Biochemist: What is the target, and where does the binder sit on it?

Structural biologist: It is a response regulator transcription factor from Bacteroidota, possibly a single domain of it. The site spans two helices and nearby loops, with the first two helices of a 94-residue minibinder lying across it. All structures and outcomes here come from computation, not experiment.

Biochemist: The target sequence is MKKSICIVEDDAGIRDIIGYILEDDSYNVQLCSSAKEFNAIISVSVPDVVVFDIMLPDGNGIELCKEMKDRGNTSSVPVLLMSAHSRPDEAMESGCADAFISKPFDIDYFKDKVTSYLAG

The starting binder is QKKKEMTETENEQLEYFIKAIARKIKKKIENGDDDIEEFIKKYGKKLKEFFEKYGSGFKKPLLKILVDFFKELVKISGDPEAKKFLKMLEKKAQ

Predicted complex (target, then binder):
Amino acid sequence: MKKSICIVEDDAGIRDIIGYILEDDSYNVQLCSSAKEFNAIISVSVPDVVVFDIMLPDGNGIELCKEMKDRGNTSSVPVLLMSAHSRPDEAMESGCADAFISKPFDIDYFKDKVTSYLAG
Amino acid sequence: QKKKEMTETENEQLEYFIKAIARKIKKKIENGDDDIEEFIKKYGKKLKEFFEKYGSGFKKPLLKILVDFFKELVKISGDPEAKKFLKMLEKKAQ
């Protein structure tokens, strides 16, 4: 099976940009617009890496990260957090995520960072 | 007809994306890379598609950045479809 990347980002334009950046035949990308959408997908499949925007309309990416780490079937899935502005105290206190990406992000940095978690 | 307004964060990210592509093009020209035209056409197509989907939400500064990108694309590639698109963008950016 191809490795899979799941992205949770409520901004439709940013979501499309991420799709452009990650376009590659070697893995699959699932783009979600909300915590609700993510929860529906995670109930039927487990991604190989997930990226959460911290600020979601119906939730918080840090909370989603904690929920994944608390469940046996998803606890080992690498998690990256995205933020439009620095929330380092909140993200640092969580201790949950494997990496953080600030918006706006560079094309190569984003792709390299996310796909580095697929090699394991 | 669905009307989409871009958020401040979306505008900022798209500006950064366009500027990053422009920087890559400049570096490819400086290095003499032989894939410059293909690279420019690829991202020109993606940006055109993005504009067709979200263009009603583009603010004037973003439109001007997009105009500048397509001016370079037309200059390098001579693509008639890109030239037509640029003319339309220039009117909208006024």

What does the site offer?

Structural biologist: The target presents nonpolar side chains at Ile14, Ile17, Ile21, Pro104, Phe105 and Ile107, the ring of Tyr20, and acids at Asp11, Asp16, Glu23, Asp106 and Asp108. Each candidate is compared with the parent sequence, meaning the best design up to that point.

Biochemist: Does Q13K/F50I favour or disfavour binding?

Structural biologist: It is predicted to disfavour binding heavily, so the parent stays. Binder Gln13, in helix 1, lies against target Ile14, Pro104 and Phe105 and hydrogen bonds to the Phe105 backbone. Binder Phe50, in helix 2, covers target Gly13, Asp16, Ile17 and Tyr20. The candidate cannot be placed reliably. A charge in nonpolar surroundings or the missing ring could be responsible.

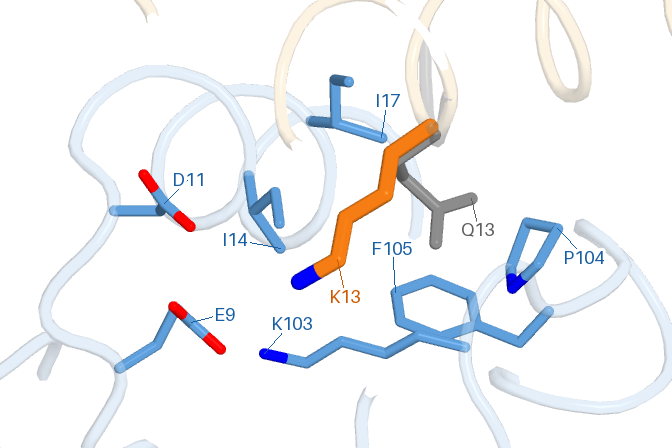
Q13K laid onto the parent's pose near target Ile14, Pro104 and Phe105, with the old side chain gray, the new one orange and target residues blue. Dashes in these pictures mark polar contacts in a single prediction; the text counts only contacts that most of the models share.

Biochemist: How would you rate Q13I/Y16S?

Structural biologist: Most likely harmful to predicted binding, and it is dropped. Binder Ile13 adds contact with target Ile17 but cannot make glutamine's hydrogen bond. Binder Ser16 gives up tyrosine's contacts with target Pro104, Phe105 and Asp106, instead touching Ile107 and hydrogen bonding to its backbone. Either substitution could carry the cost.

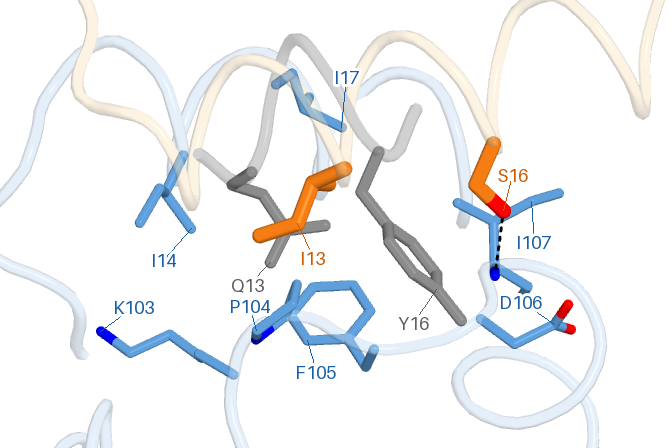
Q13I/Y16S beside target Ile14, Pro104, Phe105 and Ile107.

Biochemist: Does A20H strengthen the binder's hold?

Structural biologist: No, predicted binding stays roughly where it was, and so does the parent. Binder Ala20 touches target Ile107, and histidine extends to Asp108 as well. Binder Lys24 loses its salt bridge to that aspartate while binder Lys42 gains one to target Glu23, so the changes may cancel.

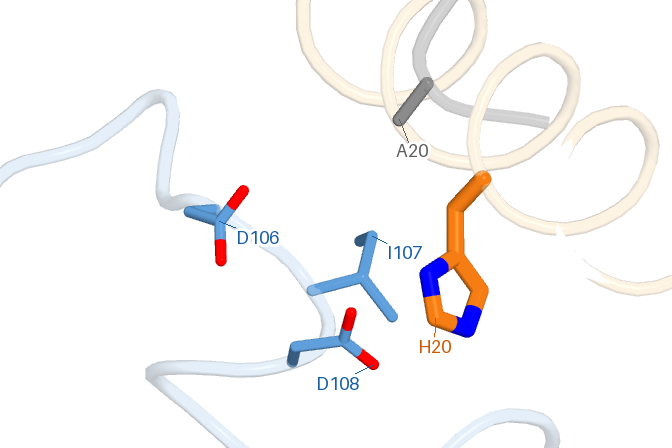
A20H beside target Asp106, Ile107 and Asp108.

Biochemist: Which way does K42R/K46F move binding?

Structural biologist: It favours binding in the prediction and becomes the parent sequence. In helix 2, binder Lys46 touched target Tyr20 and paired with Glu23. Phenylalanine trades that salt bridge for broader coverage of target Asp16, Ile17 and Tyr20. Binder position 42 had no lasting contact, whereas arginine makes a backbone hydrogen bond with target Tyr20, which binder Tyr43 now touches too. Burying more of this helix plausibly outweighs the lost charge pair, though the credit is shared.

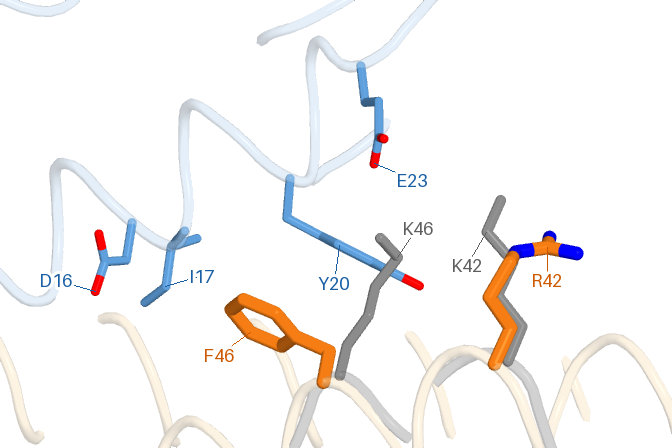
K42R/K46F beside target Asp16, Ile17, Tyr20 and Glu23.

Biochemist: What is your rating of F17L?

Structural biologist: Very harmful, the prediction suggests, so it is discarded. Binder Phe17, in helix 1, spans target Ile17, Tyr20, Ile21 and Ile107. Leucine reaches only the two isoleucines at 17 and 107, and binder Tyr16 loses target Pro104. Leucine is hydrophobic, but apparently cannot fill this space as a flat ring does.

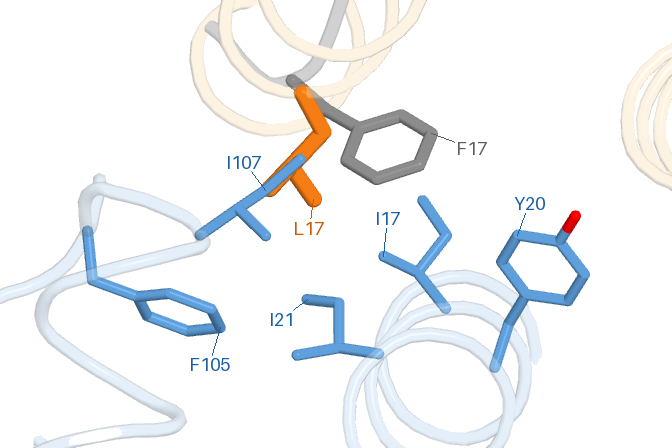
F17L among target Ile17, Tyr20, Ile21 and Ile107.

Biochemist: Does E10A tighten the grip?

Structural biologist: Yes, it is predicted to strengthen binding, and it is carried forward. Binder Glu10, early in helix 1, sat against target Ile14 and Asp11, putting two negative charges together. Alanine keeps only the Ile14 contact, and binder Gln13 slips off that residue. Relief of the repulsion probably outweighs the lost contacts.

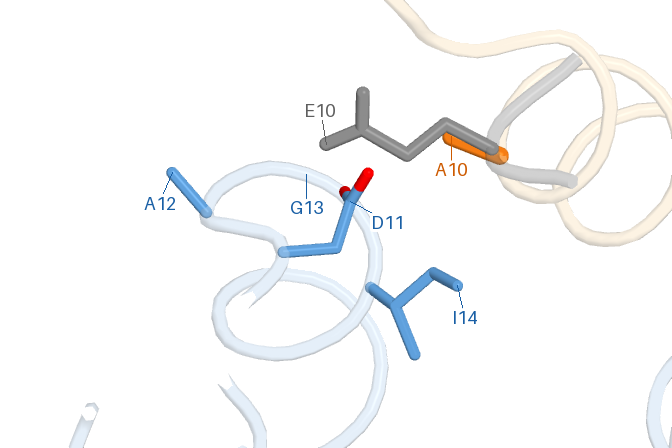
E10A beside target Asp11 and Ile14.

Biochemist: Is A20H/I21L/L73M favourable or unfavourable?

Structural biologist: Unfavourable for predicted binding, and the parent is unchanged. Binder His20 keeps target Ile107, adds Asp108 and hydrogen bonds to Asp106. However, binder Ile21 had grazed target Ile107 and leucine does not, while binder Phe17 loses target Tyr20. Binder position 73, in helix 3, is off the interface with either residue. Since A20H alone was neutral earlier, the other two may be disturbing the binder's own packing.

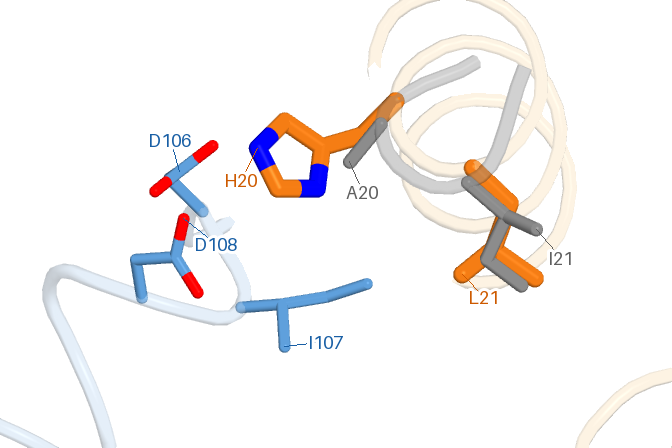
A20H/I21L near target Asp106, Ile107 and Asp108.

Biochemist: How does Y43M/F46R rate?

Structural biologist: Most likely very harmful to modelled binding, so it is set aside. Binder Met43 touches target Tyr20, as tyrosine did. Binder Arg46 keeps Tyr20 and restores the salt bridge to target Glu23, but leaves Asp16 and Ile17, and binder Arg42 loses its hydrogen bond. The charge pair seems a poor replacement for the ring, although Met43 may contribute.

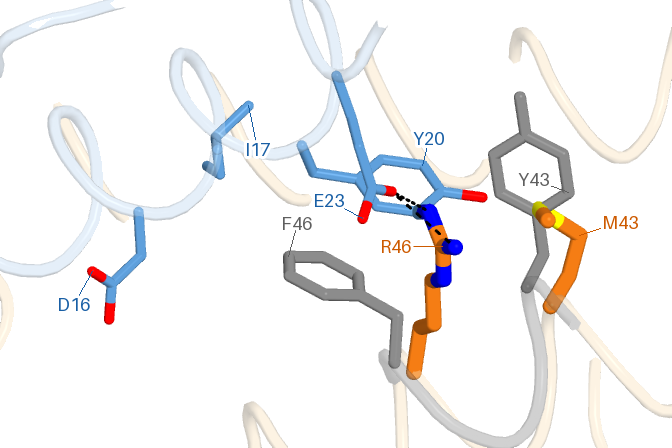
Y43M/F46R beside target Asp16, Ile17, Tyr20 and Glu23.

Biochemist: Does Y16V/A20H/L62V strengthen binding?

Structural biologist: Yes, according to the prediction, and all three enter the parent sequence. Binder Tyr16 was touching only target Pro104, while valine touches both Pro104 and Ile107. Binder His20 again adds target Asp108 to Ile107, and position 62, in helix 3, stays away from the target. The gain comes despite binder Gln13 losing target Ile17 and binder Arg42 losing its hydrogen bond. A compact nonpolar residue may suit position 16, but this candidate does not isolate it.

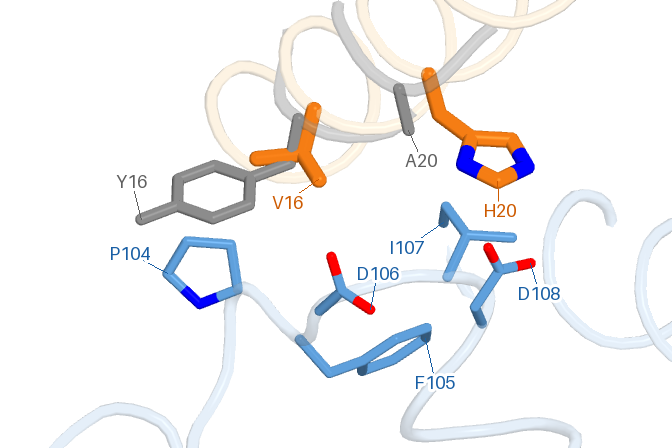
Y16V/A20H beside target Pro104, Ile107 and Asp108.

Biochemist: Does F17Y help or hinder?

Structural biologist: It is predicted to hinder binding greatly and is not kept. Tyrosine retains phenylalanine's contacts with target Ile17, Ile21 and Ile107 but loses Tyr20. Binder Phe46 also loses target Asp16, though binder Arg42 gains a salt bridge to target Glu23. The added hydroxyl probably fits badly in a nonpolar space that offers it no hydrogen bond.

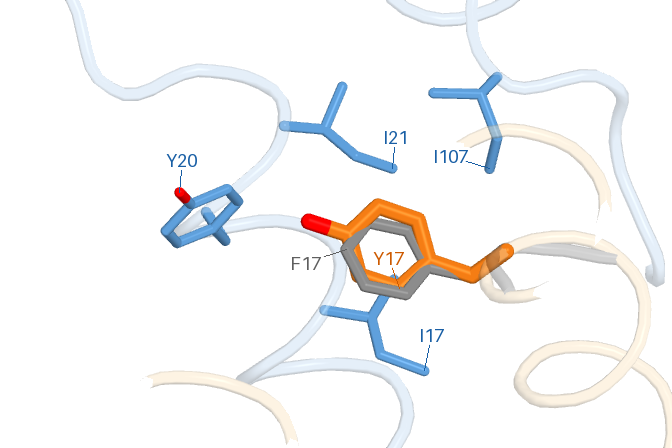
F17Y among target Ile17, Tyr20, Ile21 and Ile107.

Biochemist: What rating does F17L/R23Y/K24H get?

Structural biologist: Harmful to predicted binding, most likely, so the parent stands. Binder Leu17 again misses target Tyr20 and Ile21. Binder position 23 has no stable contact before or after, and His24 only brushes target Asp108, where lysine made a salt bridge. F17L could account for the decline, but the contacts do not explain why it is milder than with F17L alone.

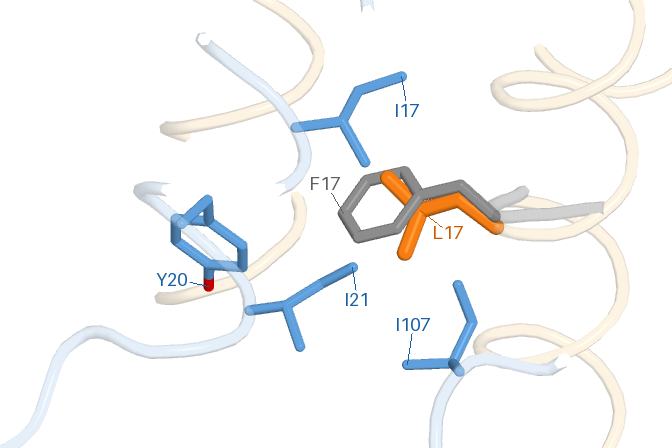
F17L near target Ile17, Tyr20, Ile21 and Ile107.

Biochemist: Does E12K/V16P/F17L improve the hold?

Structural biologist: No, predicted binding gets much weaker, and the candidate is dropped. Binder Glu12 and Val16 both rested against target Pro104, which lysine and proline only skim. Binder Leu17 has the same shortfall as before, and binder Leu14 loses target Ile17. Proline also lacks the backbone NH a helix needs, so it may distort helix 1.

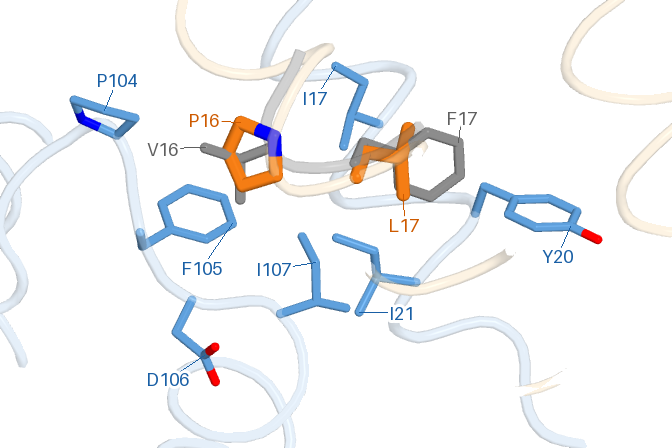
V16P/F17L near target Ile17, Tyr20, Pro104 and Ile107.

Biochemist: Does F46Y favour or disfavour binding?

Structural biologist: It does neither in the prediction, so Phe46 stays. Tyrosine keeps the contact with target Tyr20, and replaces phenylalanine's packing against Asp16 and Ile17 with hydrogen bonds to both backbones and the Asp16 side chain. Unlike at binder position 17, the hydroxyl finds partners, which may just repay the cost of shedding its water.

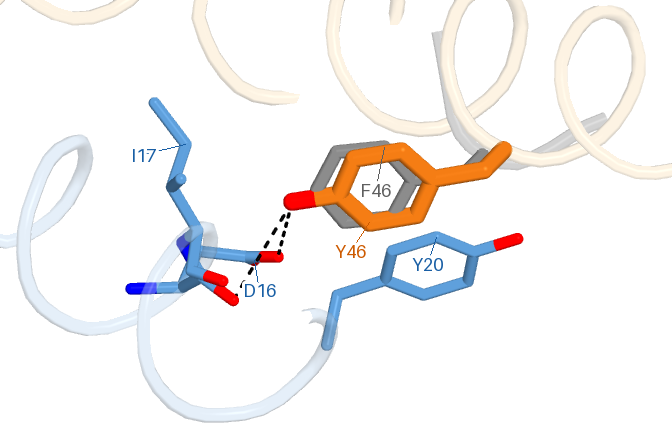
F46Y beside target Asp16, Ile17 and Tyr20.

Biochemist: How would you judge F17V?

Structural biologist: Most likely harmful to computed binding, and Phe17 remains. Valine reaches only target Ile107, giving up Ile17, Tyr20 and Ile21, and binder Phe46 loses target Asp16. Binder Gln13 gains target Ile17 and binder His20 hydrogen bonds to target Asp108, which may soften the loss. Valine costs less than leucine alone did, so the penalty does not simply follow size.

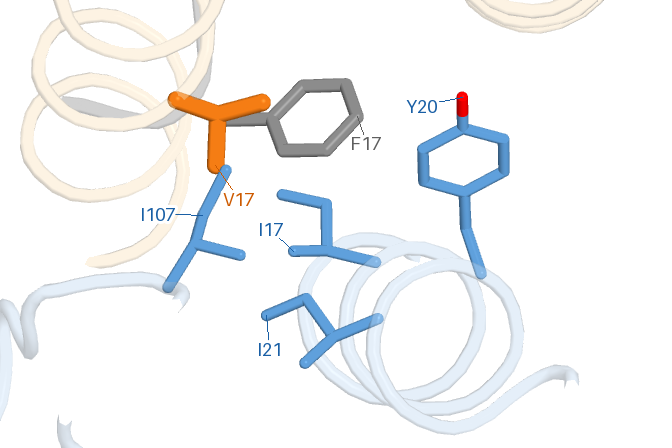
F17V among target Ile17, Tyr20, Ile21 and Ile107.

Biochemist: Does Y43A strengthen the interaction?

Structural biologist: Yes, predicted binding gets stronger, and this becomes the parent sequence. Binder Tyr43 lay against target Tyr20, which alanine hardly reaches. Now binder Ile21 meets that ring, and binder Arg42 hydrogen bonds to both its side chain and its backbone, although binder Phe17 loses target Ile21. Removing bulk seems to let the neighbours settle around target Tyr20.

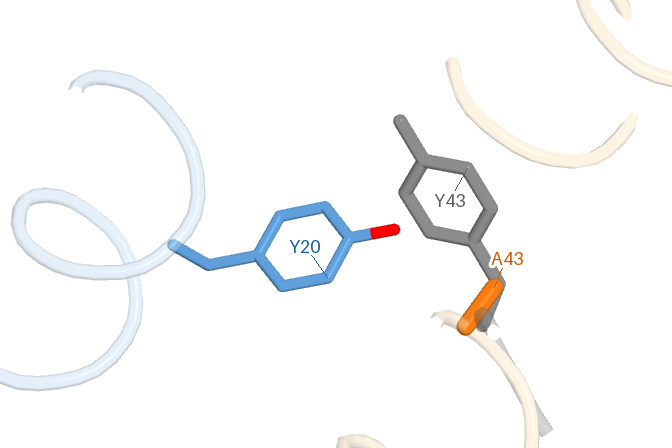
Y43A beside target Tyr20.

Biochemist: Is F46M favourable or unfavourable?

Structural biologist: Strongly unfavourable for predicted binding, so it is discarded. Methionine keeps target Tyr20 but loses phenylalanine's contacts with Asp16 and Ile17, and binder Arg42 lets go of Tyr20 entirely. Like lysine and arginine at this position, methionine is a flexible chain, which suggests that the broad, rigid ring is what matters.

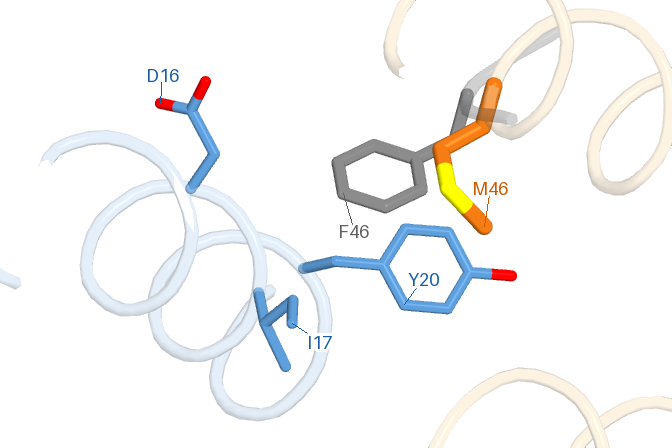
F46M beside target Asp16, Ile17 and Tyr20.

Biochemist: How do you rate E8P/F51V?

Structural biologist: Most likely neutral for predicted binding, and it is not adopted. Neither binder position holds the target before or after. Small shifts elsewhere seem to balance: binder Thr9 gains target Ile14, for example, as binder Ala10 loses it. Position 8 is at the start of helix 1, where proline is generally tolerated.

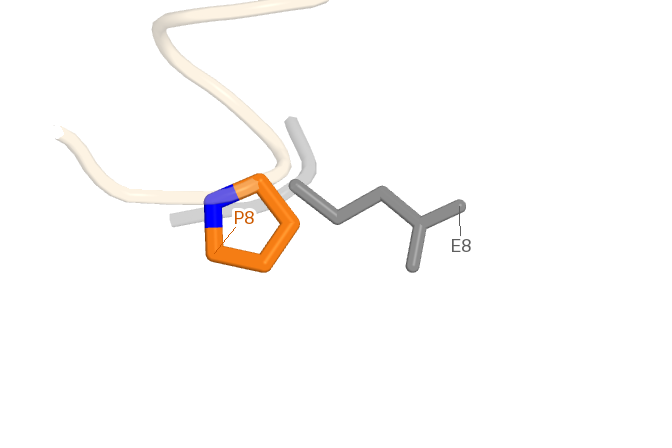
E8P, with no target residue close enough to be drawn.

Biochemist: Does T7S/E8P/M88K strengthen the binder's hold?

Structural biologist: No, predicted binding stays about level, and the parent is retained. Serine keeps the hydroxyl of binder Thr7, in the loop before helix 1, and with it the hydrogen bond to target Asp11. Binder positions 8 and 88, the latter in helix 4, remain out of contact.

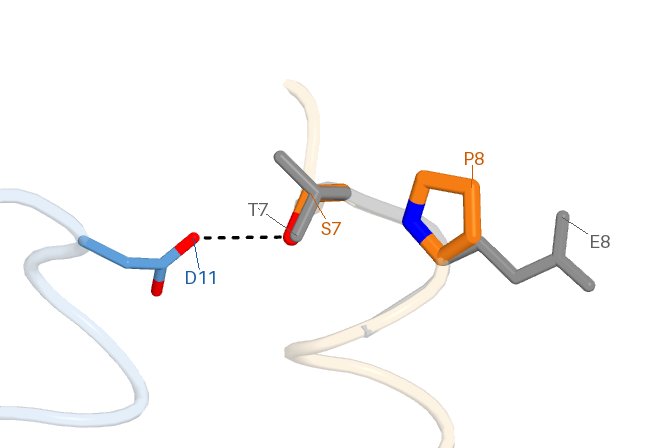
T7S/E8P near target Asp11.

Biochemist: Which design comes out best overall?

Structural biologist: The one carrying E10A/Y16V/A20H/K42R/Y43A/K46F/L62V. It is predicted to bind far better than the starting binder, with a confidently modelled interface. Its sequence is QKKKEMTETANEQLEVFIKHIARKIKKKIENGDDDIEEFIKRAGKFLKEFFEKYGSGFKKPVLKILVDFFKELVKISGDPEAKKFLKMLEKKAQ

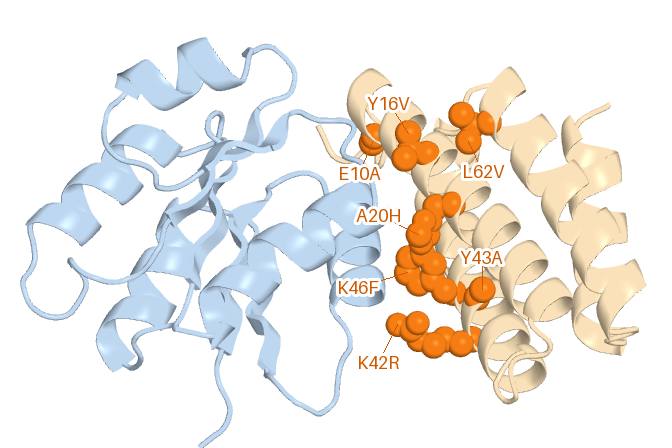
The final complex, with the target pale blue, the binder pale orange and the side chains that differ from the start as orange spheres.

Biochemist: So what does this target want from a binder?

Structural biologist: The predictions favour two aromatic anchors. Binder position 17 needs phenylalanine against target Ile17, Tyr20 and Ile107, while position 46 accepts phenylalanine or tyrosine over target Asp16, Ile17 and Tyr20. They also favour alanine at binder position 10, near target Asp11, and at 43, where it appears to make room for binder Arg42 and Ile21 around target Tyr20. Binder Val16 and His20 sit well against target Ile107, though their benefit appears only in combination.

Binder Gln13 and Phe50 look worth keeping, but neither is tested alone. Around the edge, the model retains a hydroxyl at binder position 7 for target Asp11, binder Lys24 for target Asp108, and binder Lys53 and Tyr54 for target Asp16. The predictions argue against an acid facing target Asp11, a smaller or hydroxyl-bearing side chain at binder position 17, a flexible chain at 46 even when it offers a salt bridge, and probably proline in the middle of helix 1.